Mutations in a minibinder directed at a Nitrospirota universal stress protein

This site on a universal stress protein from Nitrospirota poses a mixed chemical problem: a binder must satisfy the backbone of an exposed strand, cover the nonpolar surface beside it and accommodate a charged rim. All structures and binding effects described here are computed, not measured.

Target sequence: MTPRRILVATDFSECSNDAIESAVGLAACFSAELFLLHVFEPPFYTLEGREARIHPEVDRWVRELREKESKKLDGKVEAVKRQGVNVRPYFKEGSPLVEILKVAEEIGADLVVLGTHGRTGMDRFVMGSVAERVTRKAPCSVLIIREKHPGGG

Starting binder, 64 residues: QNIKISELSKENRELFENLKDFFKKEGYPHIEALLVLKEKDEKGKIKIPQMIHLDSKGKVKVIN

Structure prediction before any mutation:
């Protein structure tokens, strides 16, 4: 079966840019729909907005930060659209692990694509904590992308 | 290494072959990938994931 609904998550890092590039290529190759997810992690919050009621200046600062990250996602989506790929944005707030798994289930993802950092001087593929946990819990197969390291495995 | 690939479900074998072909054709020399396949047991529970390393030349390495 070819992948038809591909979820890729971004935290705007270079690792996640490599993952987006691969996911865009896959979506183009297989005529799949691409879902581009960013999970905003609000500082100082464990619950939706309740802490902000105690500290109005913190609430305003968090709203401004959220808006900045939303605009970054819009920019990524526009760049992907210019490459001719059918892409839908998902902007979520909370824990990356939780929200990636929720969106994967919601859209019926066939493949989740994530970026990670490799460790220098190691023979094996090493994953970051979010990628490792998503790999274990995802309802579908996962593709982890990393940049090759010079002189190492 | 072929032994574990031959034991994959039809769905996961097709996914593996499609992704292998993609990385070989597109030639992403700066990236490598780890494909984590989700196999289910007879009760529908997810088994220990199967991990396959893929590179830009279509080389395959099963990771245990």

The binder's first strand pairs with target Val142 to Arg146, while its helix lies against a target helix and the target's N-terminus. Each mutant is made from, and compared with, the best design so far, called the reference. All mutations are in the binder.

1. Phe23Tyr, Leu37Phe and Met51Phe alter a helix residue resting on target Leu143 and Ile145, and two strand residues that graze target Ser141 and Thr135, respectively. The predicted grip on the target loosens, and the starting design remains the reference. Tyr23 hydrogen-bonds to target Ser22 but leaves Ile145. A hydroxyl may suit this nonpolar patch poorly, although its effect is not isolated.

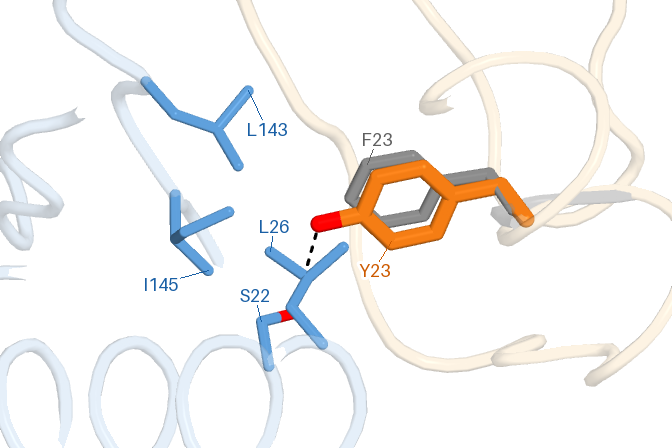
Phe23Tyr, with the old side chain gray, the new one orange, and target Ser22, Leu26, Leu143 and Ile145 blue. Here and below, any dashes link polar atoms that lie close in one sampled model; the text follows the consensus of the predictions, so the two can differ.

2. Glu32Asp, Leu35Tyr and Val36Leu lie in the first strand. Glu32 forms a salt bridge and a backbone hydrogen bond with target Arg146, Leu35 contacts target Leu143, and Val36 meets target Thr135 and Val142. Predicted affinity is far lower than that of the reference. Asp32 loses the bonds to Arg146, Tyr35 adds a hydrogen bond to target Ser141, and Leu36 keeps valine's contacts. The acid's shorter reach or the ring's bulk may disturb the paired strands.

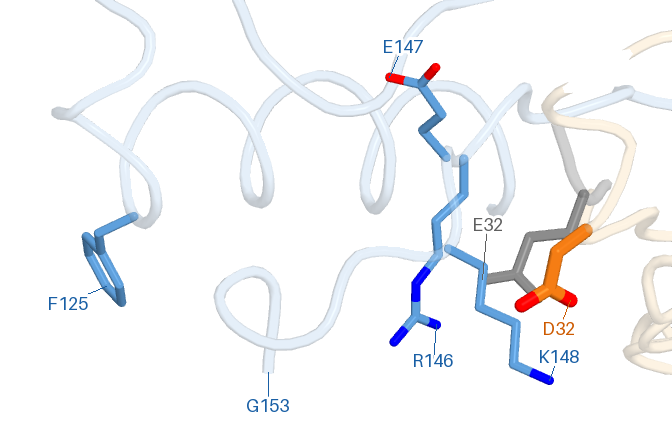
Glu32Asp with target Phe125, Arg146, Glu147 and Lys148.

3. Glu11Asp, Lys40Tyr and His53Gln are combined. Helix residue Glu11 brushes target Met1; in the strands, Lys40 has no lasting partner and His53 rests on target Phe125. This mutant is predicted to perform better against the target and becomes the reference. Asp11 lies against Met1 with a backbone hydrogen bond, while Tyr40 and Gln53 only skim target Pro139 and Arg146, respectively. Better anchoring of the target's N-terminus is one plausible cause.

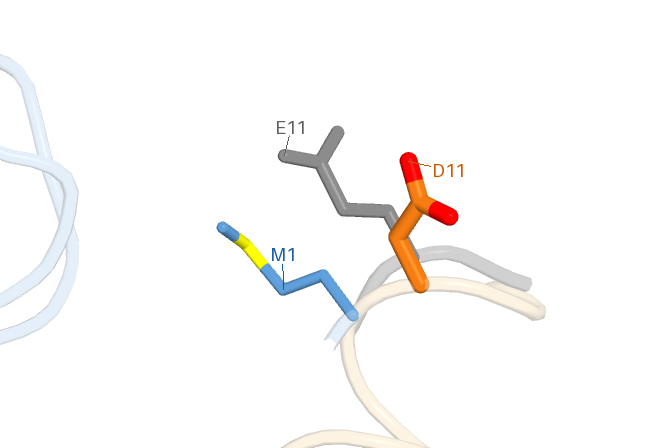
Glu11Asp with target Met1.

4. Lys38Ala shortens a first-strand side chain that hydrogen-bonds to the backbone of target Thr135 and Arg136. The mutation is expected to weaken the complex. Ala38 still touches target Cys140 and bonds through its backbone to target Ser141, but the side-chain bonds disappear. Lysine's ammonium group probably helps by satisfying carbonyl oxygens at the end of a target helix.

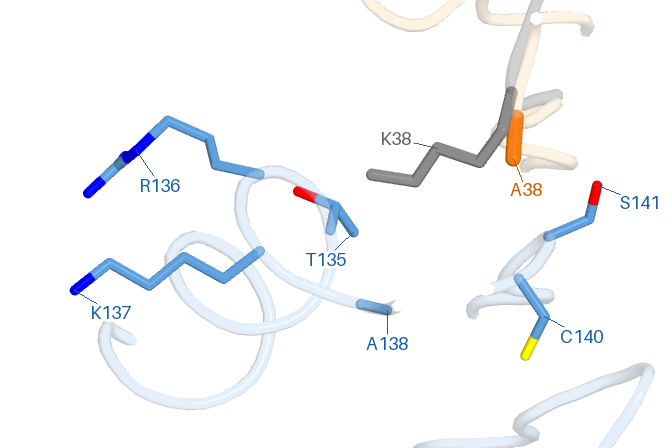
Lys38Ala with target Thr135, Arg136, Cys140 and Ser141.

5. His30Ser changes a loop residue whose backbone pairs with that of target Lys148. The modelled grip slackens. Ser30 keeps the same bond, so the contacts do not explain the result.

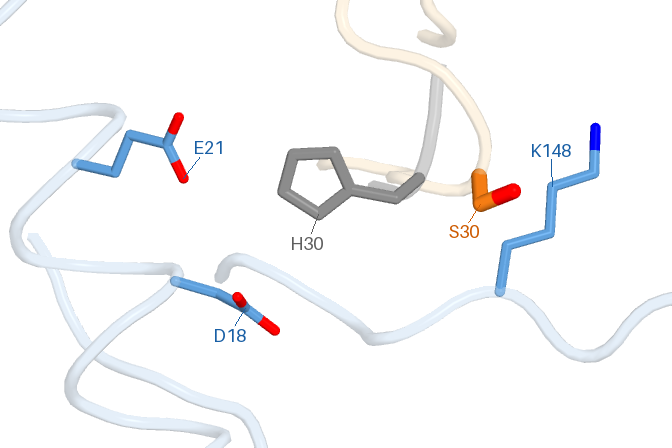
His30Ser with target Asp18, Glu21 and Lys148.

6. Leu34Arg replaces a first-strand residue that is backbone-bonded to target Ile144. Computed affinity falls below that of the reference. Arg34 keeps this bond and meets target Phe125, but binder Ala33 parts from target Leu143. A long, charged side chain may fit poorly in these largely nonpolar surroundings.

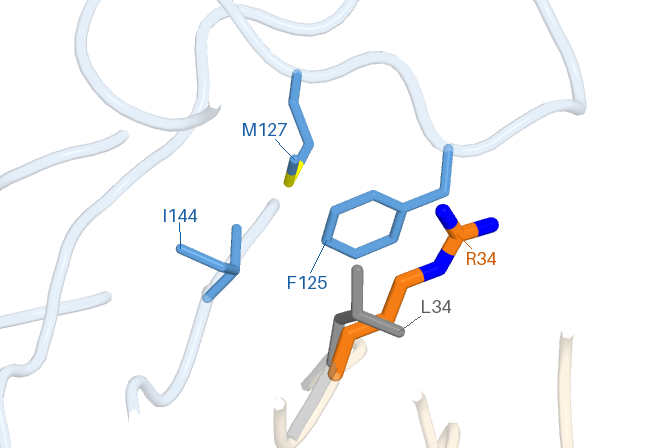
Leu34Arg with target Phe125, Met127 and Ile144.

7. Tyr28Phe and Lys57Arg, both in loops, accompany Lys38Ala. Tyr28 leans on target Glu21, Lys57 has no stable contact, and Lys38 bonds to target Thr135 and Arg136. The mutant is predicted to perform worse than the reference. Phe28 preserves its contact, Ala38 again lacks the side-chain bonds, and Arg57 brings positive charge near target Lys148. Lys38Ala, unfavorable alone, could suffice, though repulsion may contribute.

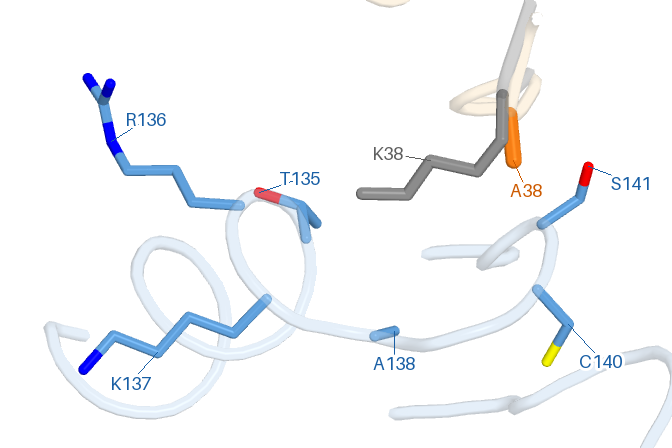
Lys38Ala in the combined mutant, with target Thr135, Arg136, Cys140 and Ser141.

8. Ile31Tyr enlarges a first-strand residue seated on target Asp18 and Ile145. A weaker complex is expected. Tyr31 retains those partners, reaches target Glu147 and hydrogen-bonds to target Glu21. The added contacts do not account for the outcome; a compact, β-branched side chain may simply fit better.

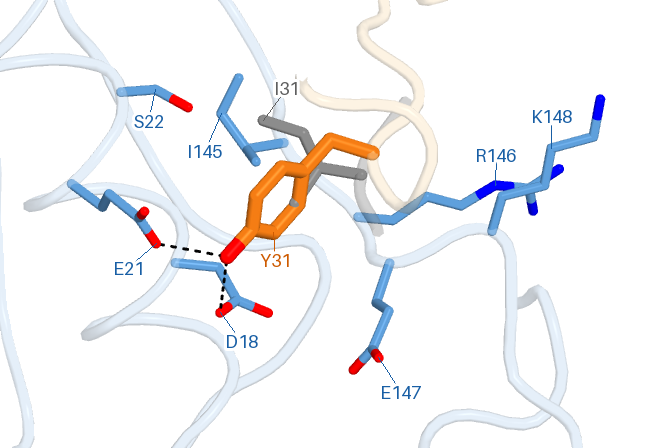
Ile31Tyr with target Asp18, Glu21, Ile145 and Glu147.

9. Leu35Phe changes a first-strand residue lying on target Leu143. The predicted grip loosens greatly. Phe35 still touches Leu143, and binder Leu34 and Val36 gain packing on the target strand, but binder Ala33 loses its contact with Leu143. Together with the tyrosine of mutant 2, this suggests too little room for an aromatic ring.

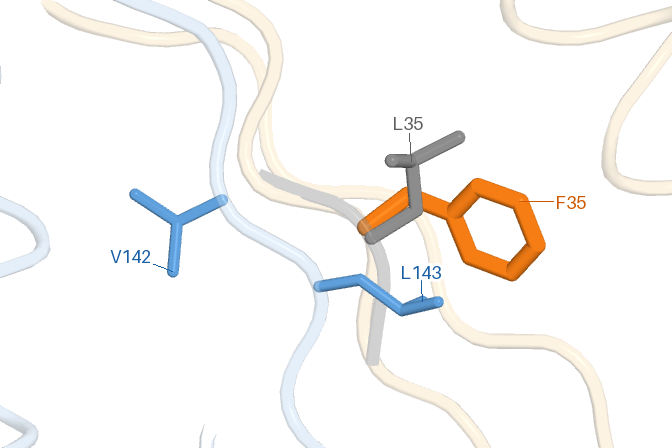
Leu35Phe with target Val142 and Leu143.

10. Asn18Gly and Phe22Met in the helix join Leu34Ala in the first strand. Asn18 bonds to target Met1 and Thr2, Phe22 covers target Gly25, Leu26 and Cys29, and Leu34 pairs with target Ile144. Predicted affinity is similar to that of the reference, which is retained. Gly18 loses asparagine's bonds, Met22 covers target Ser22, Gly25 and Leu26, and Ala34 stays paired and touches target Phe125. Other helix bonds to target Met1 vanish, but new contacts, including binder Leu15 on target Leu111 and binder Leu19 on target Leu143, may compensate.

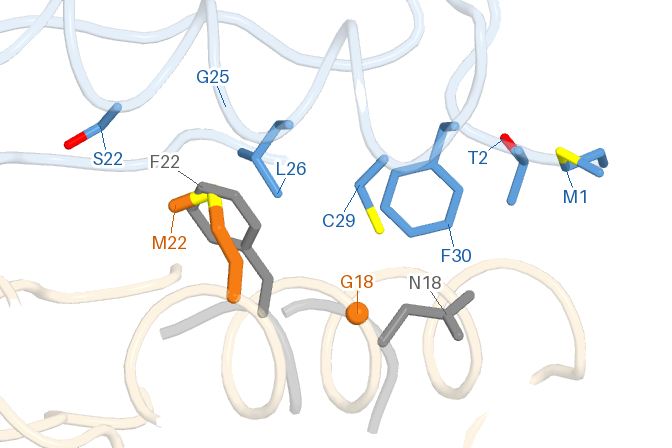
Phe22Met and Asn18Gly with target Met1, Thr2, Gly25, Leu26, Cys29 and Phe30.

11. Glu14Arg, Phe22Ala and Gln53Glu come together. Helix residue Glu14 bonds to the backbone of target Met1, Phe22 covers the target helix around Leu26, and Gln53 grazes target Arg146. In the prediction, this mutant performs far worse than the reference. Arg14 and Ala22 scarcely reach the target, while Glu53 meets target Phe125. Since methionine at binder position 22 is tolerated in mutant 10, lost nonpolar bulk is a likely cause, though not an isolated one.

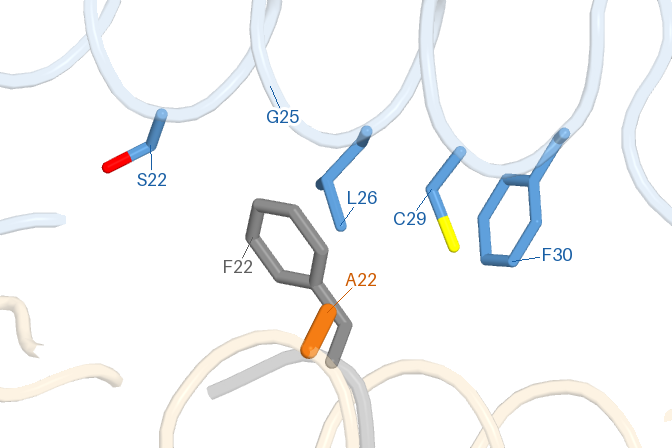
Phe22Ala with target Gly25, Leu26, Cys29 and Phe30.

12. Phe23Gln, Ile31Tyr and Leu34Lys replace residues that together contact target Asp18 and Leu143 to Ile145. They are expected to weaken the complex substantially. Gln23 has no persistent contact, Tyr31 keeps isoleucine's partners, and Lys34 adds target Phe125, while bonds to target Met1 are lost or rearranged. Uncovering the nonpolar strand surface probably compounds the cost of Ile31Tyr, and Lys34 may share the drawback of Arg34.

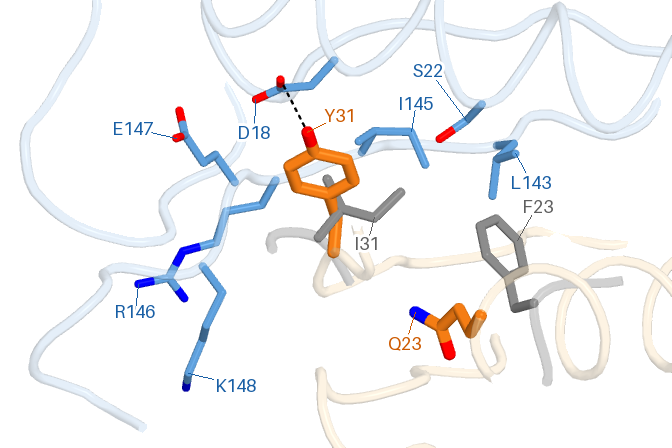
Ile31Tyr and Phe23Gln with target Asp18, Ser22, Leu143 and Ile145.

13. Leu15Tyr, Leu37Phe and Gln53Asn change a helix residue resting on target Pro3 and strand residues that brush target Ser141 and Arg146, respectively. The computed grip is much looser. Tyr15 spreads over target Met1 to Pro3 and bonds to the backbone of target Asp110, Phe37 remains marginal, and Asn53 loses contact. Binder Asp11 and Lys38 lose backbone bonds, and binder Leu19 leaves target Leu26. The larger residue at 15 may displace the helix, but Leu37Phe, also present in mutant 1, could contribute.

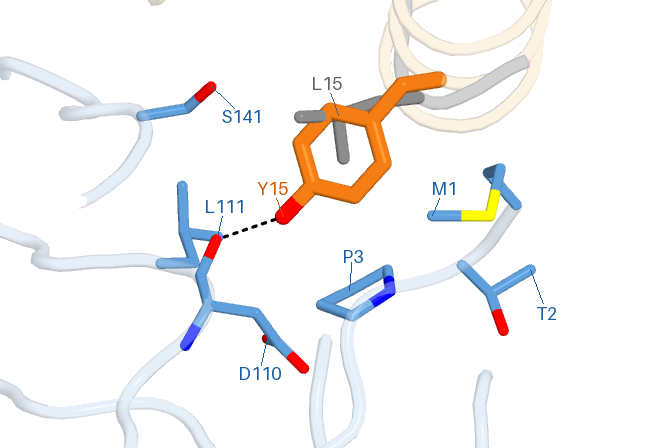
Leu15Tyr with target Met1, Thr2, Pro3 and Asp110.

14. Ile31Asp, Val36Ile and Lys38Thr span the first strand. Ile31 touches target Asp18 and Ile145, Val36 pairs with target Val142, and Lys38 bonds to target Thr135 and Arg136. Modelled affinity is far below that of the reference. Asp31 shifts to target Lys148 and His149, and binder His30 loses its backbone bond. Ile36 stays paired, while Thr38 trades lysine's side-chain bonds for bonding to the backbone of target Cys140. Repulsion from target Asp18 and threonine's short reach are both plausible causes.

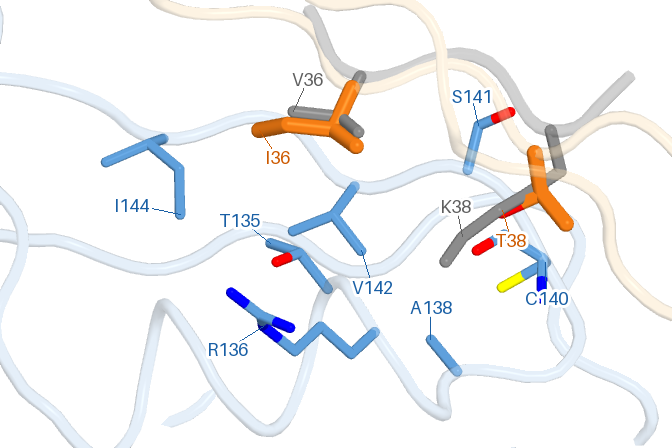
Lys38Thr and Val36Ile with target Thr135, Arg136, Cys140 and Val142.

15. Pro49Gln alters a second-strand residue with no lasting target contact. The mutant is predicted to outperform the reference and replaces it. Gln49 likewise has no stable partner, although binder Lys38 now also packs against target Ser141. The benefit is probably indirect: glutamine restores a backbone NH and may regularize the binder's sheet.

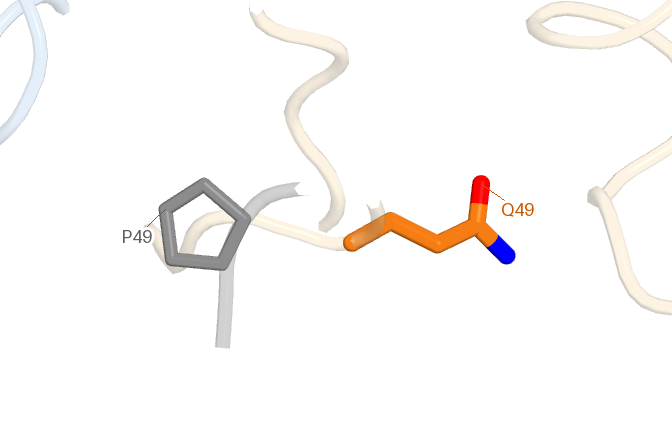
Pro49Gln, with no target residue near enough to be drawn.

16. Asn2Lys, Tyr28Lys and Lys59Asn affect two loop positions and the third strand. Only Tyr28 has a steady partner, target Glu21. These mutations are expected to strengthen the complex and are carried forward. Lys28 only skims Glu21, Lys2 and Asn59 make no stable contact, and binder Asp55 gains a salt bridge with target Lys148. Better charge matching at the rim may be responsible, but no single mutation can be credited.

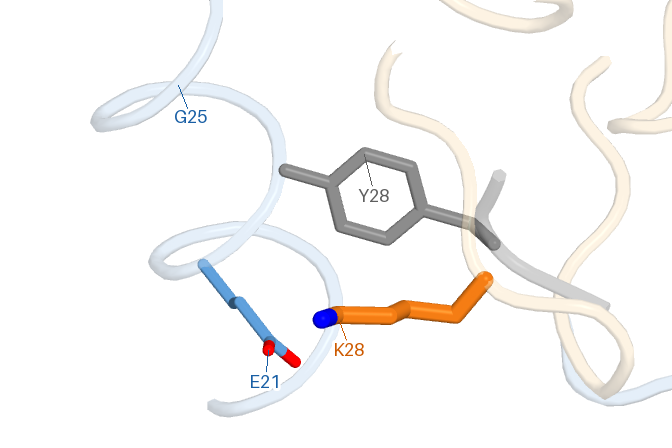
Tyr28Lys with target Glu21 and Gly25.

Mutant 16 is the best design overall, carrying Asn2Lys, Glu11Asp, Tyr28Lys, Lys40Tyr, Pro49Gln, His53Gln and Lys59Asn. It is predicted to bind far better than the starting design, and its interface is modelled with confidence.

Final sequence: QKIKISELSKDNRELFENLKDFFKKEGKPHIEALLVLKEYDEKGKIKIQQMIQLDSKGNVKVIN

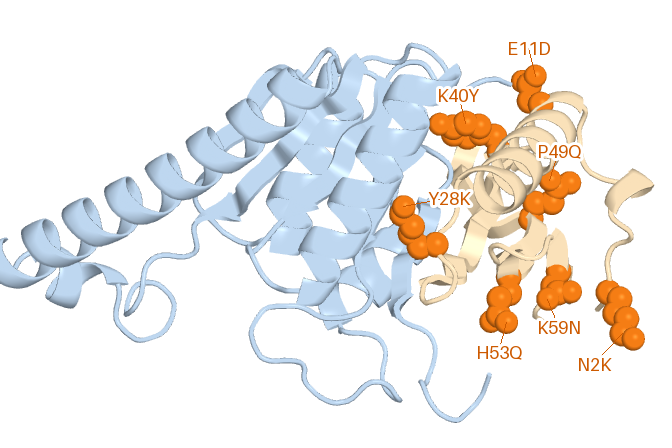
The final complex, with the target pale blue, the binder pale orange and side chains that differ from the start as orange spheres.

For this target, the predictions favor a binder strand that pairs through positions 32, 34 and 36 with target Arg146, Ile144 and Val142. Along it they favor compact aliphatic residues at 31 and 35, lysine at 38 to reach the target's carbonyls, and probably glutamate at 32, with histidine preferred over serine at the preceding position 30. In the binder helix, combined mutants point to leucine at 15, a sizeable nonpolar residue at 22 and phenylalanine at 23, while polar residues at 11, 14 and 18 hold the target's N-terminus. The predicted gains come from peripheral changes that leave this core intact, including removal of a strand proline. The predictions disfavor aromatic rings at binder positions 31 and 35, positive charge at 34 and short side chains at 38, even where these add contacts.